# A minibinder against a Burkholderia death-on-curing family toxin

Target, a type II toxin-antitoxin system death-on-curing family toxin from Burkholderia: MLDLDYVITIHDEIIRDFGGLGGFAHAGRGGVEAALHRVENHAHYAGLDDVFGIAATYAVAIARGHVFNDANKRTGLTCALTYMERTTHCRS

Starting design, a 94-residue minibinder: PKTPSEEFAEALAPLKEALASGRVASREDRERADRVLAKYLPRILRGRRKKRLLERAAESELFREAPGEPDESFGQRYLLAALEVGAKVLKAEE

Folding the sequences together gives this model.
Amino acid sequence: MLDLDYVITIHDEIIRDFGGLGGFAHAGRGGVEAALHRVENHAHYAGLDDVFGIAATYAVAIARGHVFNDANKRTGLTCALTYMERTTHCRS
Amino acid sequence: PKTPSEEFAEALAPLKEALASGRVASREDRERADRVLAKYLPRILRGRRKKRLLERAAESELFREAPGEPDESFGQRYLLAALEVGAKVLKAEE
């Protein structure tokens, strides 16, 4: 699973590269943390324990969770792809 | 012998077909795709390729959100759209 600080770093890089308003949405850092907990819980209870399934859960939790001011979709997608790369690499 | 872009595209095809039919792709198809994707994701998630992938993915019709789309369907379709752009990046390098 991706840690909170790494997700924030990903978002900062996306804002730097693509523009937009940086920073957290109304719920602050805790909003991002809650989204990450939803990914872990959903994987446990929905039976999505494969890498692609968990990655897709990252994408939606962040993209629809409105956890940042801008770039929620790009951040969610980047987190999903990063999770796949790190996890499938470790498994091989 | 298959090219990297062909192998990548073949792994994605069952996922794309399932989602186009309104279904969630089977675990077997997702796990097969995971193994092939692990081989090629490090090549497409680097530097300018990553930025280009994100730019092109945002323009994809597959990223268009359907009204009322369930989270599970949206997340898988969204991820699939980005991976399809990744396949095109691999093809451009061949």

The site was largely helical, with a nonpolar surface formed by target F52, A55, A56, L77, L81 and M84. Binder helix 4 lay across this surface, helix 2 ran from target D49 and D50 toward E85, and helix 3 met target F18. The loop before helix 4 approached target R64.

All structures and binding changes here were computed, not measured in the lab. Each round applied substitutions to the incumbent, the best design so far, and was judged against it.

## Helix 4 and its neighbours

Round 1 made D71P, which, from what the model said, likely had little effect on binding. Binder D71, at the start of helix 4, had rested on target V60 and formed a salt bridge with target R64. Proline only grazed both, and binder E69 lost its backbone hydrogen bond to that arginine. These contacts seemed dispensable here, but the starting design stayed.

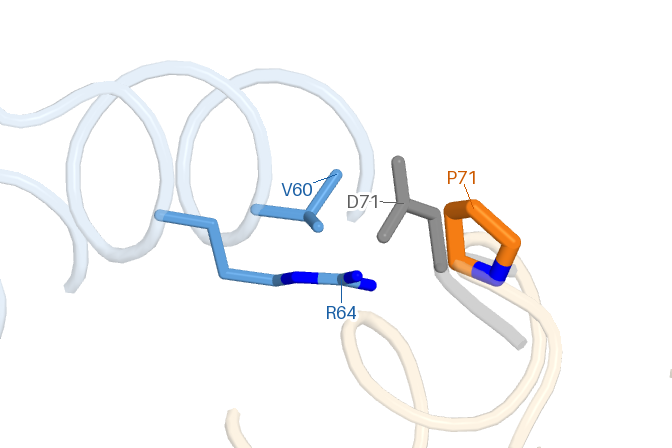
D71P beside target V60 and R64, with the old side chain gray, the new one orange and target residues blue. Dashes in these pictures mark polar contacts in a single prediction; the text follows the consensus of the predictions, so the two can differ.

Carrying A82G in round 2, the binder was predicted to attach far more firmly. The helix 4 alanine had pressed against target L77, which glycine hardly reached. Elsewhere, binder P42 met target E85, binder L53 met target L81, and binder K50 formed a salt bridge with target E13. Removing one methyl group may have let the neighbouring helices settle closer to the target. This variant became the incumbent.

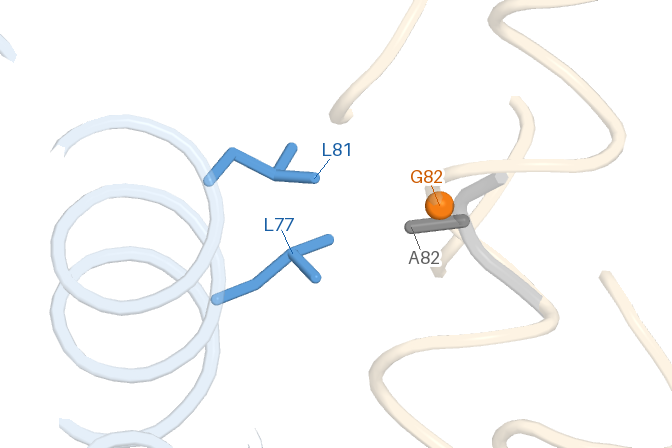
A82G with target L77 and L81.

Round 3 made D71L, and modelled binding moved downward, so it was dropped. Leucine kept the contact with target V60 but could not pair with target R64. Binder E69 also lost its hydrogen bond, and binder F74 left target A63. Proline had caused the same losses without penalty, so they do not readily explain the decline.

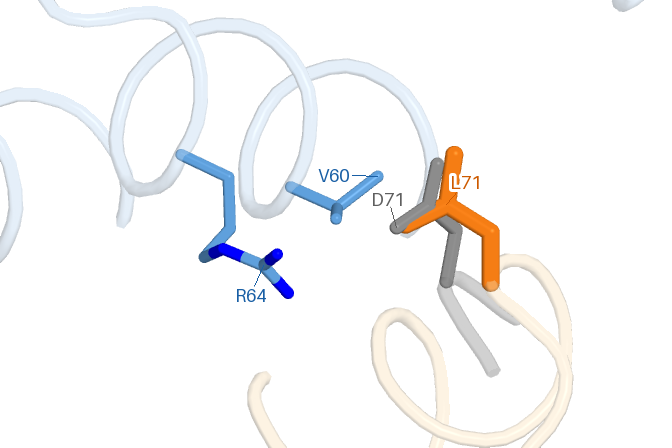
D71L with target V60 and R64.

When round 4 introduced L83M, the prediction was looser binding. The helix 4 leucine had spanned target F52 and L81, whereas methionine merely brushed the phenylalanine. Binder D34 and Y78 also lost hydrogen bonds to the target backbone, although helix 2 gained other contacts. Branched leucine probably filled this space better than a flexible, linear chain, and it was retained.

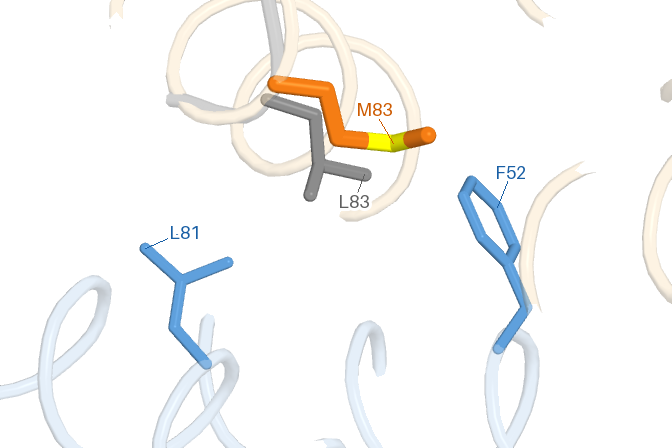
L83M with target F52 and L81.

The L45F/E65K/Y78S variant of round 5 was a weaker predicted binder than the incumbent and was set aside. On helix 2, phenylalanine added target T78 and T82 to the leucine's partners, L81 and E85. In the loop, lysine gave up the salt bridge to target R64. On helix 4, serine lost the tyrosine's packing against target A63, K73 and L77, along with its hydrogen bond. The losses plausibly outweighed the gain, but no single substitution could be blamed.

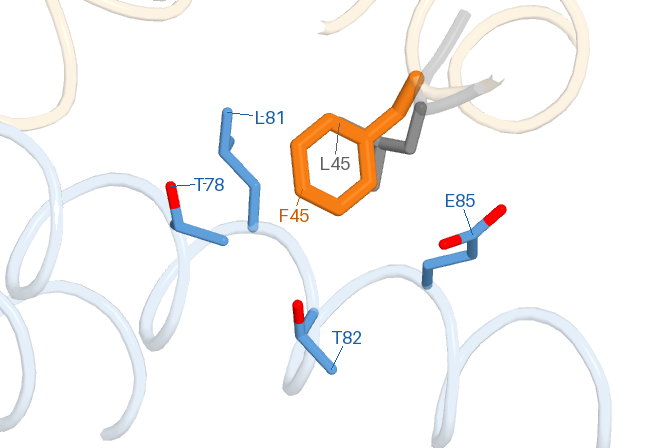
L45F with target T78, L81, T82 and E85.

## Helix 3 and the adjoining loop

After L54W in round 6, the binder showed a loss in predicted affinity. Leucine had lain against target I14 and F18. Tryptophan kept both, reached target E13 and D17, and hydrogen-bonded to target T78, but binder L53 came away from target L81. The bulky ring may have displaced helix 3, and it was not kept.

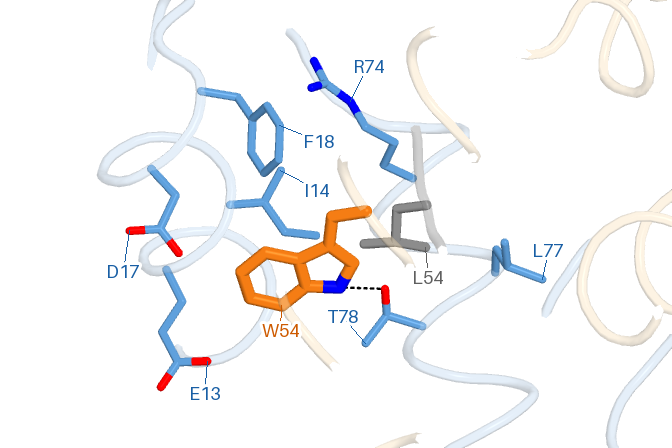
L54W with target E13, I14, D17, F18 and T78.

Round 7 made L54Y, which the model suggested would likely diminish binding. Tyrosine also held target I14 and F18 and extended to target T78, while binder D34 lost its hydrogen bond to the backbone of target V51. The two aromatic variants together implied that this patch suited a compact, nonpolar side chain, and leucine stayed.

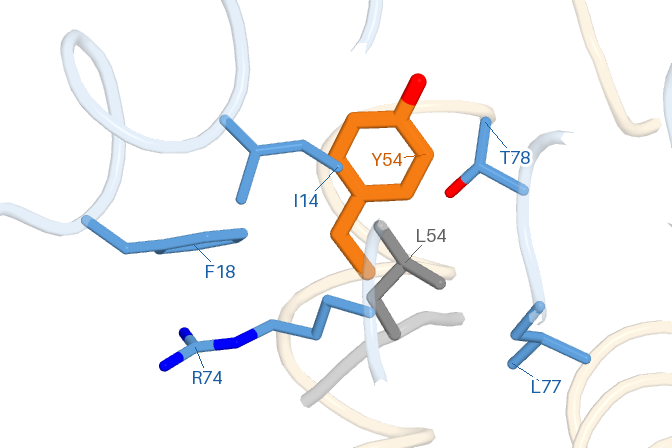
L54Y with target I14, F18, R74, L77 and T78.

With E55Y in round 8, the binder was expected to attach less firmly. Glutamate had contacted only target F18, whereas tyrosine added target I14 and R74 and a hydrogen bond to target T78. However, binder K50, L53 and L54 lost their respective contacts with target E13, L81 and I14. The ring apparently gained its partners at its neighbours' expense, and the incumbent stood.

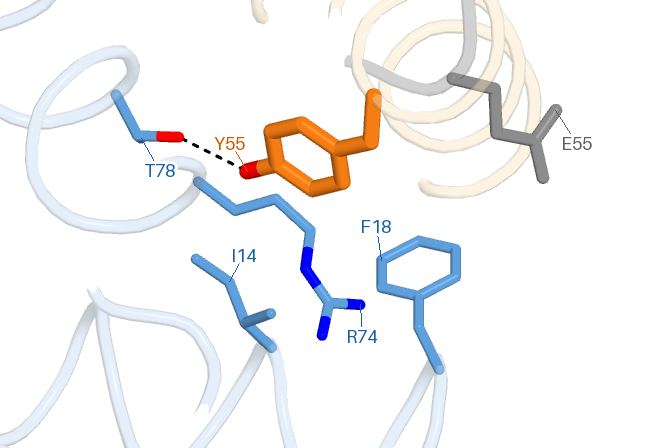
E55Y with target I14, F18, R74 and T78.

Per the model, binding after F63V in round 9 moved neither clearly up nor down. The loop phenylalanine had only skimmed target K73, and valine found no lasting partner, so there was probably little to lose at this stage. Phenylalanine was retained.

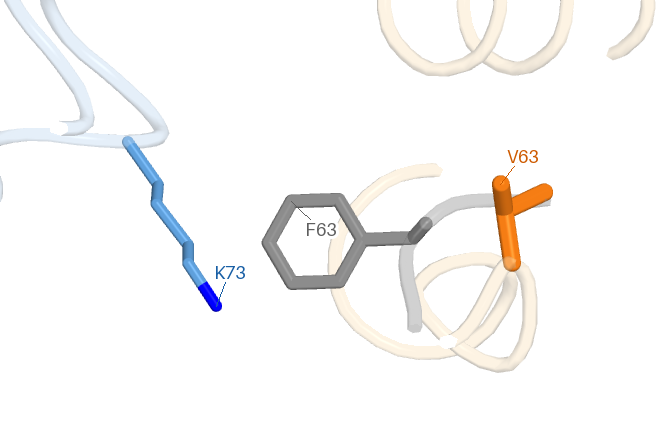
F63V with target K73.

## Helices 2 and 4 over the nonpolar surface

Introducing D34R/L45Q/G82A in round 10 gave looser predicted binding. Binder R34 exchanged the aspartate's hydrogen bond to target V51 for contact with target T88 and the like-charged R91. Binder Q45 kept target L81 and hydrogen-bonded to target T82 and E85, while binder A82 again pressed on target L77. The salt bridge from binder R30 to target D50 disappeared. Charge repulsion and the restored methyl were both plausible causes, and none of the three was kept.

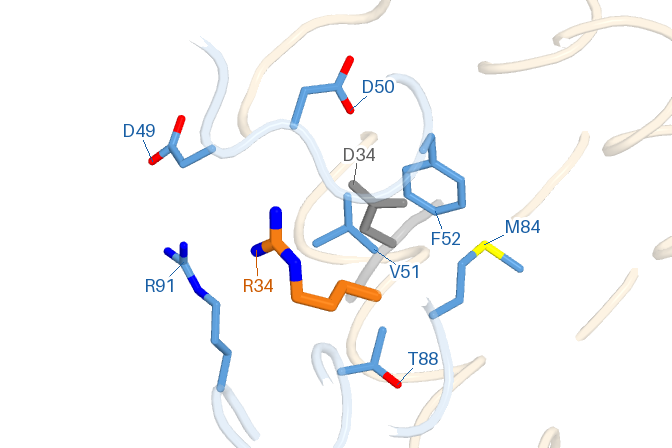
D34R with target D50, V51, T88 and R91.

Round 11's A38Y/G75L/G82T variant was a far weaker binder in the prediction and was discarded. Binder A38 had sat against target T88, binder G75 close to target A56, A59 and V60, and binder G82 close to target L77. With all three enlarged, the model could not place the binder reliably, leaving no new contacts to interpret. Crowding was a reasonable inference, but could not be assigned to one position.

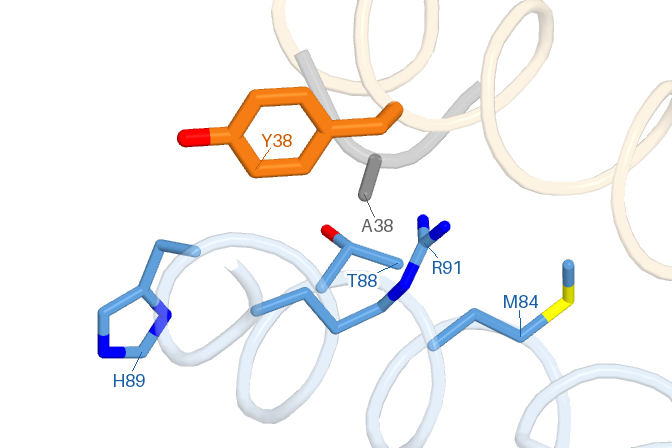
A38Y with target M84, T88, H89 and R91.

After Y78L in round 12, the binder showed a gain in computed affinity. Tyrosine had contacted target A63, K73 and L77 and hydrogen-bonded to the lysine's backbone. Leucine instead sat against target A59 and K73. Binder F63 now made a backbone hydrogen bond to target K73 and leaned on target R74, while binder F74 also reached the lysine. A smaller but still hydrophobic side chain may have made room for the loop. This variant became the incumbent.

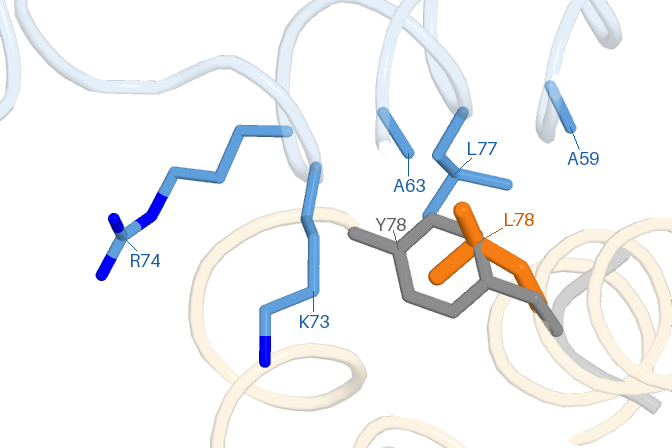
Y78L with target A59, A63, K73, R74 and L77.

Round 13 made F74Q/Q76L/L79M, which by the model's account likely left binding about the same. Binder Q74 kept target V60 and R64 but lost target K73, and binder L76 lay on target F52 as glutamine had. Binder M79 covered the same target residues as leucine: F52, A55, A56, L81 and M84. The largely preserved packing was consistent with the outcome, and the incumbent stayed.

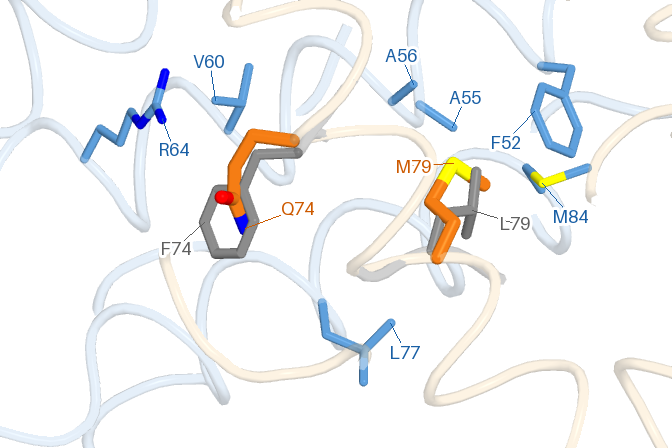
L79M and F74Q with target F52, A55, A56, V60, R64 and M84.

## Around target R64 and F52

Carrying A66R in round 14, the binder was predicted to hold the target more firmly, and it became the incumbent. At this loop position, both alanine and arginine made only glancing contact with target R64. Elsewhere, binder L83 settled against target F52, binder R27 lost a hydrogen bond to target G47, and binder E31 approached the like-charged target D49. These mixed changes did not explain the gain.

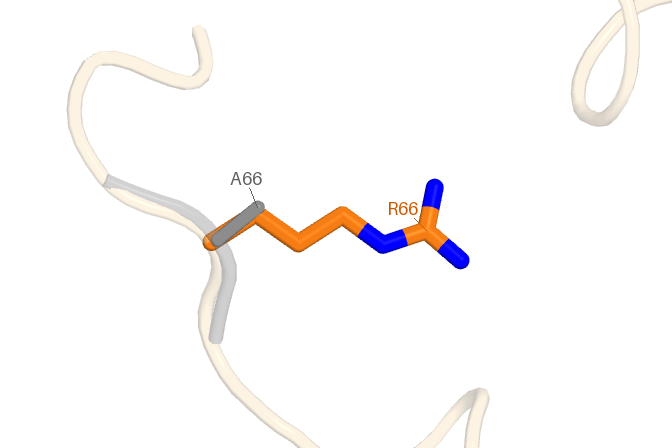
A66R in the binder loop, with no target residue near enough to be drawn.

Round 15 made F8I/L15I/V85A, and modelled binding moved upward. On helix 1, binder I15 contacted target F52 just as leucine had, while binder positions 8 and 85 had no persistent target contact before or after. Binder L53 regained target L81, and binder D34 lost a salt bridge with target R91. Altered packing within the binder might have contributed, but the effects were not separated. All three were carried forward.

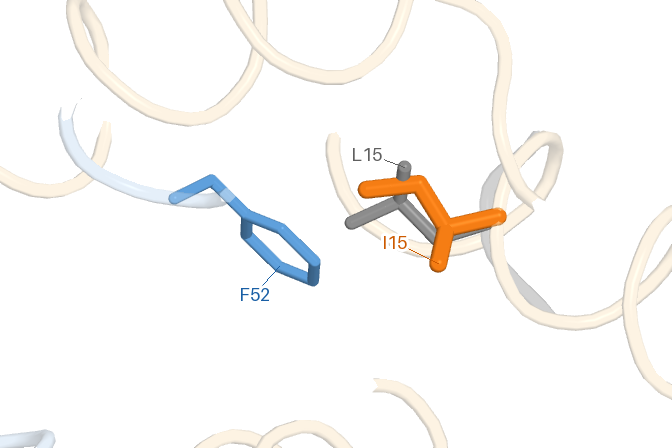
L15I with target F52.

When round 16 introduced G75W, the model gave looser binding. The helix 4 glycine had scarcely contacted target A56, A59 and V60, whereas tryptophan lay against target F52, A56 and V60. Binder L54 left target L77, binder F63 left target R74, and binder E65 switched its salt bridge from target R64 to K73. The ring may have acted as a wedge, and glycine stayed.

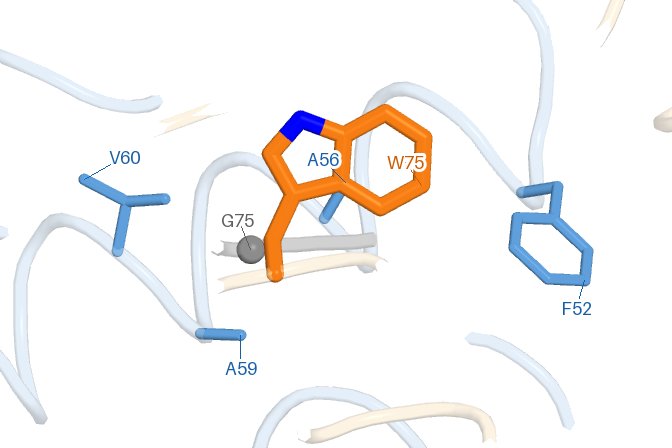
G75W with target F52, A56, A59 and V60.

The D71E variant of round 17 was essentially no different from the incumbent in predicted binding. Glutamate stayed on target V60 but, despite its charge, lost the salt bridge to target R64. As with proline, that pairing appeared to matter little. Aspartate was retained.

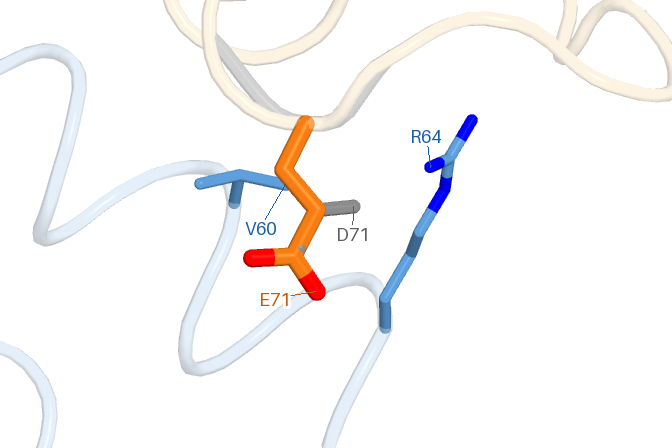
D71E with target V60 and R64.

## The interface as a whole

The best design was the round 15 variant, which carried F8I/L15I/A66R/Y78L/A82G/V85A and ranked far above the start in predicted binding, with a confidently modelled interface.

Final design: PKTPSEEIAEALAPIKEALASGRVASREDRERADRVLAKYLPRILRGRRKKRLLERAAESELFRERPGEPDESFGQRLLLAGLEAGAKVLKAEE

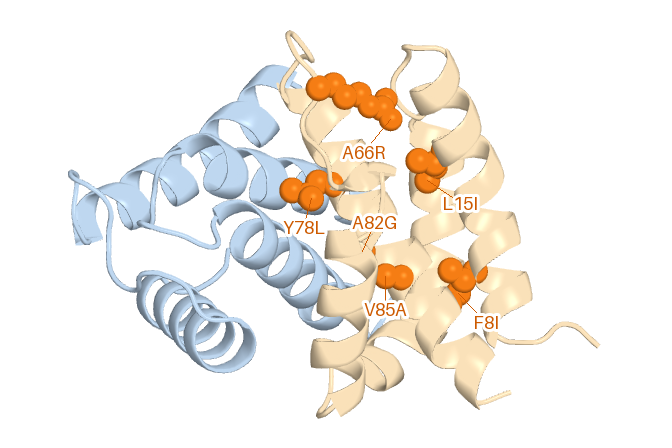
The whole final complex, with the target pale blue, the binder pale orange and side chains that differ from the start as orange spheres.

The predictions favored aliphatic side chains over the target's nonpolar surface. Binder L79 and L83 covered the region around target F52 and L81, flanked by binder I15, L41, L45 and L53. Leucine was preferred to methionine at binder position 83, to tyrosine at 78, and to both aromatics tried at 54, opposite target F18. They also favored leaving room along helix 4, with glycine at 82, facing target L77, and at 75, facing target A56 and V60.

At the rim, binder R27, R30 and K50 paired with target D49, D50 and E13, and binder E65 and D71 with target R64, although the D71 bridge looked optional. Binder R66 and the I8/I15/A85 set were favored without a clear structural reason. The predictions argued against leucine at binder position 71, bulky rings at 54, 55 and 75, enlarging 38, 75 and 82 together and, less certainly, placing a positive charge beside target R91. Larger side chains that added contacts of their own repeatedly lowered predicted binding while other parts of the binder lost theirs.